Interviewer: One target tyrosine sits in a loop with the binder gathered around it. It belongs to a bacterial oxidoreductase, a 2OG-Fe(II) oxygenase, and the partner is a 65-residue minibinder.

The target sequence is: MTSTLFTIDNFLSKSECAHLVELAEQRSFEPAPITTSRGFEMMPDVRNNTRVMIDDAPRAASLWSRLSPFIRAERVGLPVGLNERFRFYRYRPGQCFRWHYDGRFRRDEMEESALTFMVYLNEDFEGGATEFDLPARSVVPHTGTALIFEHRLRHQGAPVVSGTKYVLRSDVMFRRAG

The starting binder is: MTISALLDFDSVEAAKEYLREAIERMEAAIGRDVPTDPDDPADPDEPFREAADDYRRELAELEAQ

The two are predicted to dock like this:
Amino acid sequence: MTSTLFTIDNFLSKSECAHLVELAEQRSFEPAPITTSRGFEMMPDVRNNTRVMIDDAPRAASLWSRLSPFIRAERVGLPVGLNERFRFYRYRPGQCFRWHYDGRFRRDEMEESALTFMVYLNEDFEGGATEFDLPARSVVPHTGTALIFEHRLRHQGAPVVSGTKYVLRSDVMFRRAG
Amino acid sequence: MTISALLDFDSVEAAKEYLREAIERMEAAIGRDVPTDPDDPADPDEPFREAADDYRRELAELEAQ
Repeated sequence: MTSTLFTIDNFLSKSECAHLVELAEQRSFEPAPITTSRGFEMMPDVRNNTRVMIDDAPRAASLWSRLSPFIRAERVGLPVGLNERFRFYRYRPGQCFRWHYDGRFRRDEMEESALTFMVYLNEDFEGGATEFDLPARSVVPHTGTALIFEHRLRHQGAPVVSGTKYVLRSDVMFRRAG
Repeated sequence: MTISALLDFDSVEAAKEYLREAIERMEAAIGRDVPTDPDDPADPDEPFREAADDYRRELAELEAQ
């Protein structure tokens, strides 16, 4: 038994990361909600970073081809791809995403996500580690490093002290056997 | 590309201890309205019940070795 929490260094090149940051900055980053029992809520004490969402099926297929050799079957099924809805997160100084869990994305009755897939798009900032409390781990961002972990792991984006942090996020999708 | 796995357990007993703590964590989250990165809010406790059940199955598999 092992928990799924690992990094892949140099998953994206520095030029790929810079291109993705520029793509995201051509859109409007907006405050993002969290999910509670009441639905989507703006809770800035928990989350005050910002987000852009871009649907990009060709990019999802391309990144999946690069990622798939590292992904194993889960109890929910066999790995089949990435969620084509990419989320770009931007953290300015003082911004964070406090302790939380990632929700799953259900595409249909047979296909849902089980792993979060993130890529750090830059590292010219202070603070902003991705922290897990069980298991207790701290992941220091490096440009182009992918971070993959089970949605059921509690984590936070620690406050950025200086500079601006950019993260690309999607989900690894799994399909049930019929 | 270089892969760095998270902490592997030094023994089966360490893995069991982790799973017991993880089960307690999931059970404690039920009914607590803990923050989640946006998802469909149909049943906010379902992921924690499912995770607890999954951890219990993993623990049972280790205990059967």

How do they meet?

Designer: All the structures and outcomes here come from computation, with nothing measured. That tyrosine, Y101, touches the binder's M26, V34 and F48. The binder's opening strand pairs with a target strand, its long loop lies along target loops, and its second helix faces several arginines. Each variant is compared with the incumbent, the best design so far.

Interviewer: The binder's R57, in the second helix, lies against the like-charged target R75. Summarise the consequence of R57E.

Designer: Predicted binding is about unaltered. The glutamate forms a salt bridge with R75, but turning repulsion into attraction brings no evident benefit, perhaps because water screens these charges.

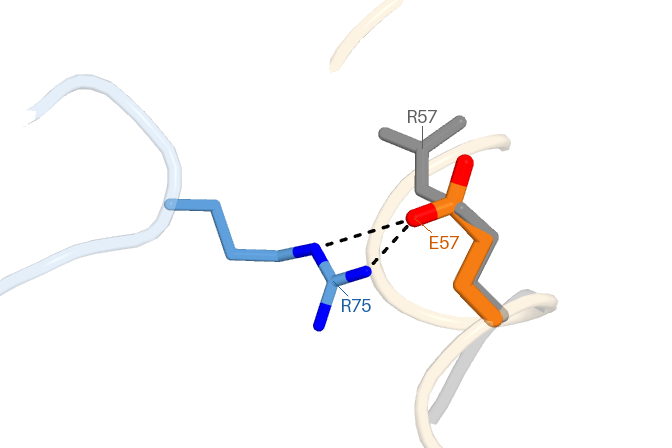
R57E beside target R75, with the old side chain gray, the new one orange and target residues blue. In every panel, a dashed line is a polar contact in that particular model; the discussion ignores those that don't recur across predictions.

Interviewer: The binder's Y18, in the first helix, hydrogen-bonds to target S3 and rests on L134 and P135. Would Y18F be preferred?

Designer: No, neither is predicted to bind better. Phenylalanine keeps that packing and touches target T2 and S3, while binder D54 gains a salt bridge to target R152. The hydroxyl seems dispensable.

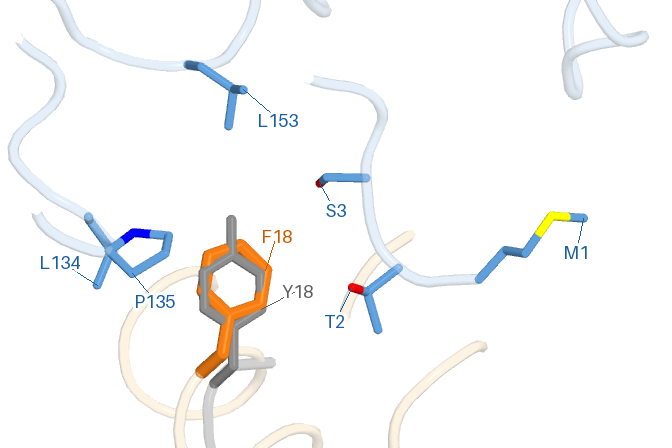
Y18F with target S3, L134 and P135.

Interviewer: I wonder how E46Y affects recognition. That second-helix glutamate forms a salt bridge with target R104.

Designer: Predicted recognition suffers badly. No reliable bound arrangement emerges, so I can't describe new contacts. Losing the charge, adding a bulky ring, or both could be responsible.

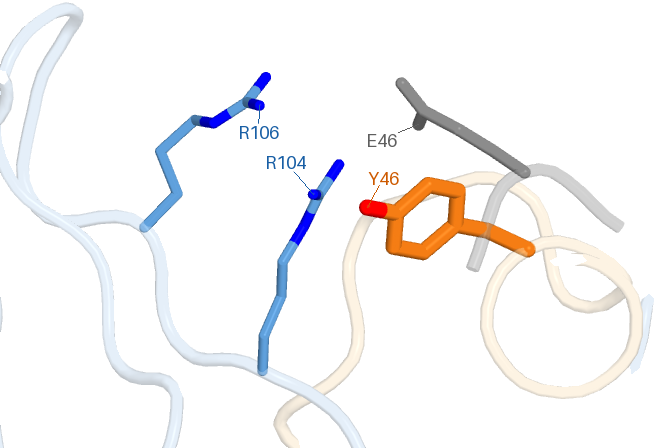
E46Y with target R104 and R106.

Interviewer: The binder's R25, in the first helix, pairs with target D133 and touches L134, close to the like-charged R154. What follows from R25F?

Designer: Reduced binding, by prediction. The ring lies against D133 and L134 but cannot form the salt bridge, which apparently outweighs any relief from repelling R154.

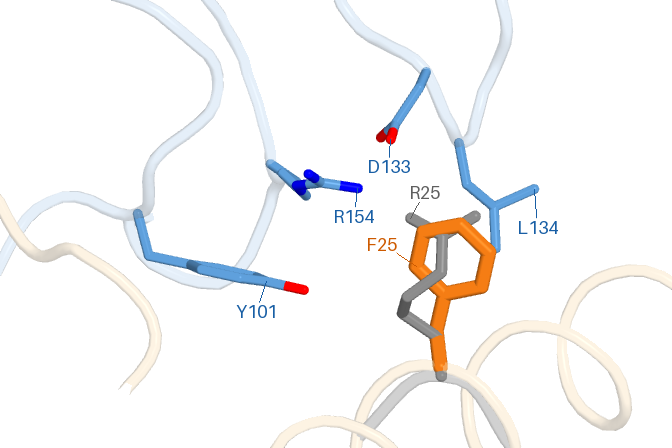
R25F among target D133, L134 and R154.

Interviewer: The binder's E50, in the second helix, bridges to target R104 and R106. Would E50D beat the incumbent?

Designer: No, the prediction has them level. The shorter aspartate reaches only R104, suggesting that the link to R106 adds little.

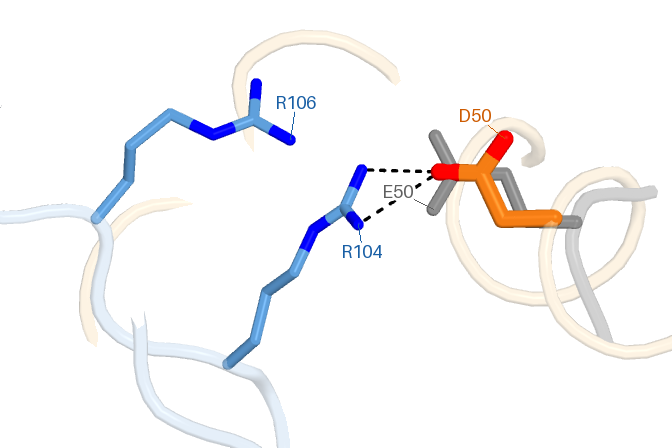
E50D facing target R104 and R106.

Interviewer: In the binder's long loop, P38 nestles against target P33, I34 and F40. How does P38G affect recognition?

Designer: Predicted recognition improves greatly, and this variant becomes the incumbent. Glycine gives up that packing and makes a backbone hydrogen bond to target T35. Unlike proline, it has an amide hydrogen and wide conformational freedom, which probably let the loop settle more favorably.

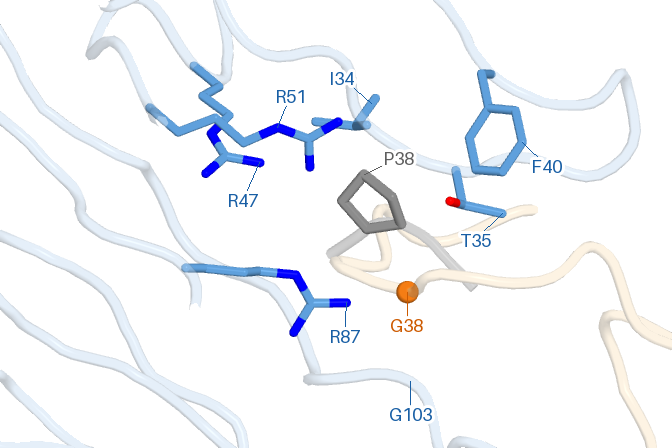
P38G near target I34, T35 and F40.

Interviewer: In this incumbent, the binder's loop residue F9 has no consistent target contact. Sum up F9W.

Designer: Computed binding is much the same. Tryptophan reaches target M1 and P135, but those contacts may be too peripheral to matter.

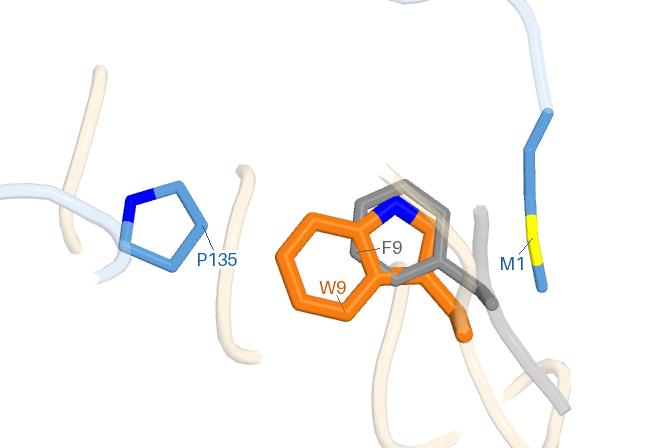
F9W with target M1 and P135.

Interviewer: The binder's D39, in the long loop, now forms a salt bridge with target R87. Would D39G be preferred?

Designer: Yes, it is predicted to bind better, so the incumbent now carries P38G/D39G. Glycine only grazes target T35, F40, G103 and R104, while binder P41 comes to rest on T35. I infer that a more accommodating loop is worth more than the lost charge pair.

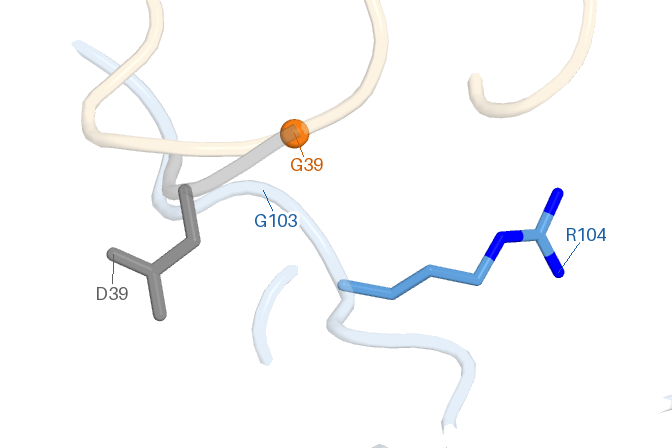
D39G near target G103 and R104, with the old binder laid onto the new pose.

Interviewer: The binder's T2, in its opening strand, pairs with target D9 through the backbone. I wonder what T2I does to recognition.

Designer: It looks essentially the same in the model. The backbone bond persists, and binder I3 gains contact with target I8. Both side chains are beta-branched and suit a strand, which may explain the tolerance.

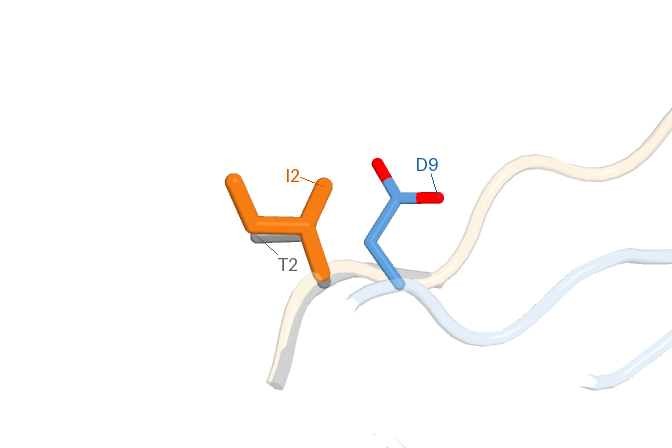
T2I opposite target D9.

Interviewer: The binder's A51, in the second helix, sits against target R152. Summarise A51S.

Designer: No real change in predicted binding. Serine keeps that contact, so either small residue seems to fit. Elsewhere, binder F9 shifts from target T2 to M1, which binder L19 also touches.

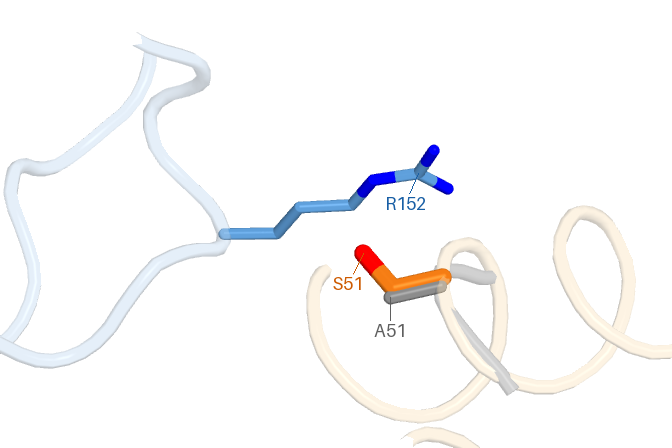
A51S beside target R152.

Interviewer: The binder's strand residue I3 lies on target F6 and F70. Would I3Q be favored over the incumbent?

Designer: No, they are expected to bind similarly. Glutamine touches both rings, presumably through its methylene groups, so a fully hydrophobic side chain seems unnecessary. Minor contacts also shift, including binder M1 reaching target R66.

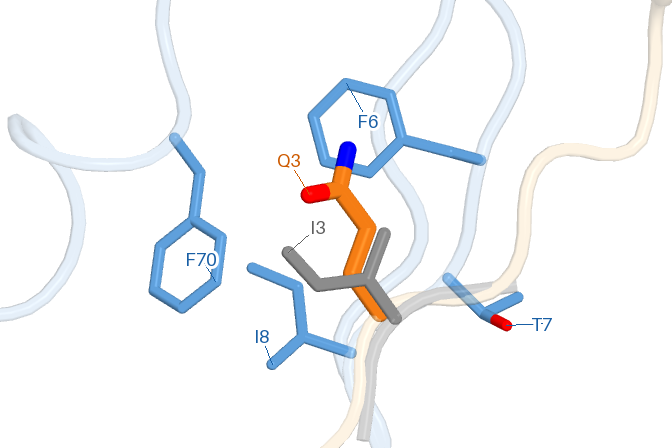
I3Q with target F6, T7, I8 and F70.

Interviewer: The binder's T36, in the long loop, makes a backbone hydrogen bond with target T35. How does recognition fare with T36D?

Designer: It suffers in the prediction. Aspartate keeps that bond, presses against T35 and adds a hydrogen bond to the backbone of target G103, so the contacts don't explain the decline. Placing another negative charge near binder D37 and target D102 may be costly.

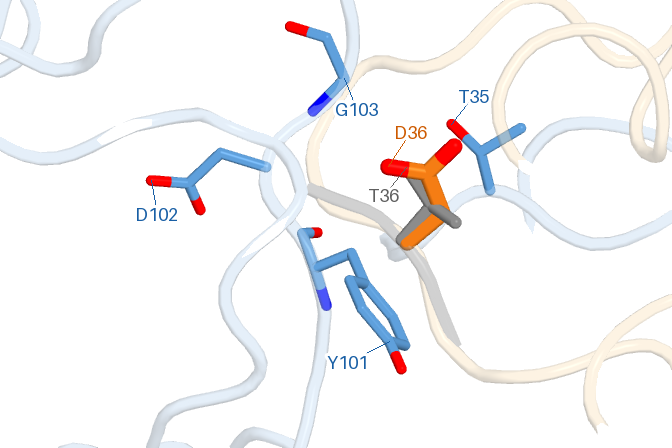
T36D among target T35, Y101, D102 and G103.

Interviewer: Next door, the binder's P35 touches target I34 and V46 and bonds to Y101 backbone to backbone. What is the consequence of P35Y?

Designer: Modelled binding stays about level. Tyrosine retains those contacts and adds target T36 and M43, but binder D33 loses its packing against target T36 and S37. Gains and losses may cancel.

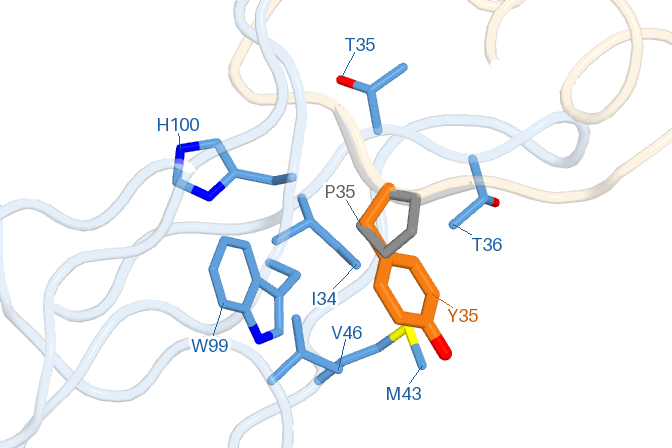
P35Y with target I34, T36, M43 and V46.

Interviewer: The binder's R57 still lies against target R75. Would R57M be preferred?

Designer: No, neither has a predicted advantage. Methionine keeps the contact without the repulsion. With positive, negative and neutral side chains faring alike, charge seems unimportant at this position.

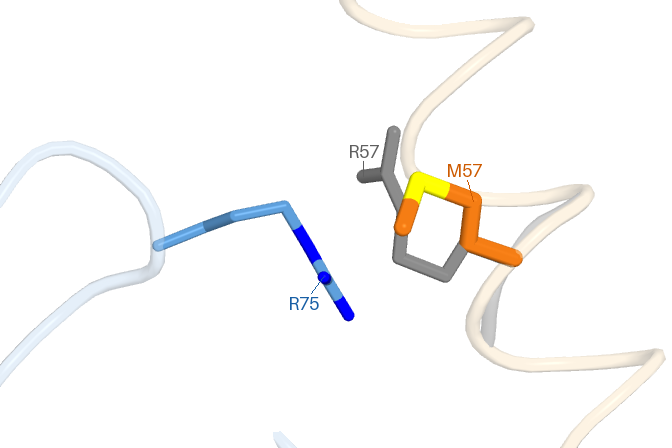
R57M beside target R75.

Interviewer: In the incumbent, the binder's E50 bridges only to target R104. I wonder about recognition with E50I.

Designer: Predicted recognition is essentially unchanged, although isoleucine merely brushes R104. Together with the aspartate result, this suggests that position 50 contributes little, perhaps because binder E46 already engages that arginine.

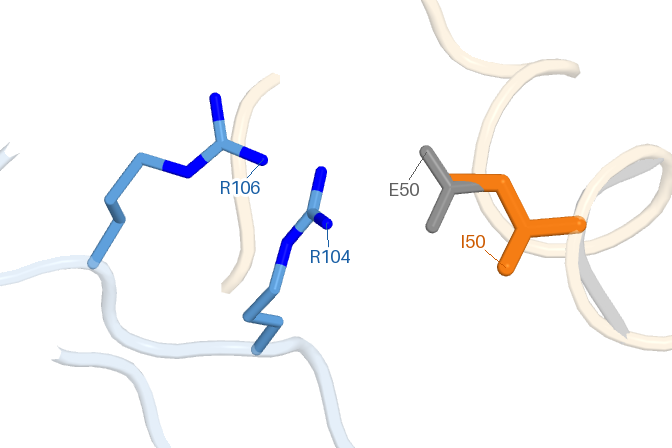
E50I near target R104 and R106.

Interviewer: The binder's L7, in the loop after the opening strand, rests on target S3 and P135. Summarise the effect of L7P.

Designer: Predicted binding is reduced. Proline holds no lasting target contact, and binder L6 loses its backbone hydrogen bond to target R137. Binder M1 reaches target R66 and Y18 bonds to target S3, but these evidently don't compensate. Proline probably both removes useful packing and distorts the local backbone.

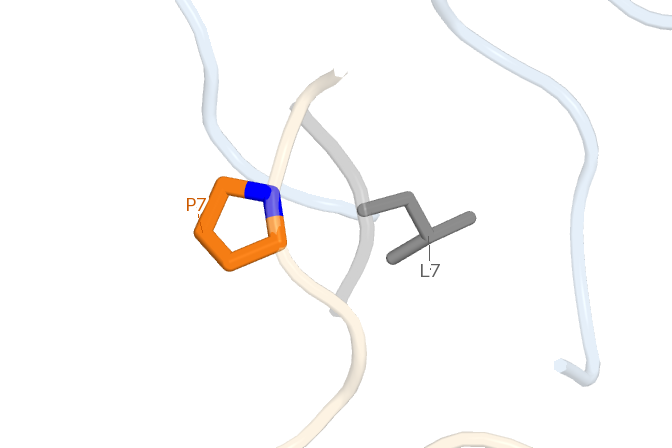
L7P, with the old binder laid onto the new pose and no target residue close enough to draw.

Interviewer: Which design comes out best overall?

Designer: P38G/D39G, which has a confidently modelled interface and is predicted to bind far better than the start.

Its sequence is: MTISALLDFDSVEAAKEYLREAIERMEAAIGRDVPTDGGDPADPDEPFREAADDYRRELAELEAQ

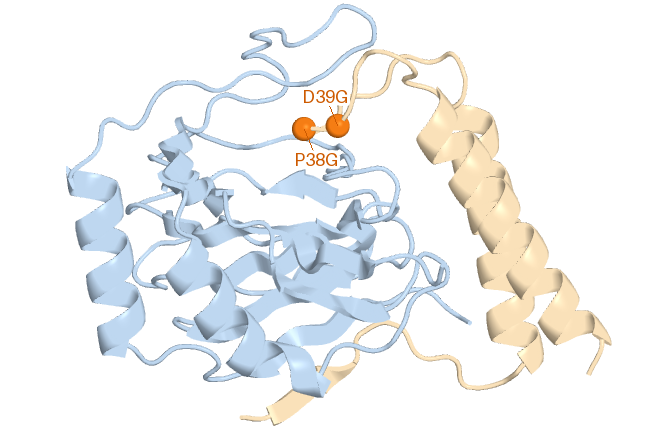
The whole final complex, with the target pale blue, the binder pale orange and the replaced positions as orange spheres.

Interviewer: What does this target want from a binder?

Designer: The predictions favor a long loop that fits the target closely through its backbone. Glycine suits binder positions 38 and 39, even at the cost of packing and a salt bridge, and threonine is preferred to aspartate at 36. Beside them, binder D37 pairs with target R47 and R169 and bonds to Y89, while M26, V34 and F48 surround target Y101. Those residues look central, though no replacement tests them.

The opening strand pairs along target L5, T7 and D9, with leucine favored at binder position 7 for packing on target S3 and P135. Among the charges, the predictions favor arginine at binder 25 for target D133 and glutamate at 46 for target R104 and R106. Binder positions 2, 3, 9, 18, 35, 50, 51 and 57 tolerate the replacements tried, with no predicted gain.

They count against trading the charges at 25 and 46 for aromatic rings, adding an acid at 36, or having proline at 7 or 38. Extra contacts alone are a poor guide here, and the predicted gains come from taking side chains out of the long loop.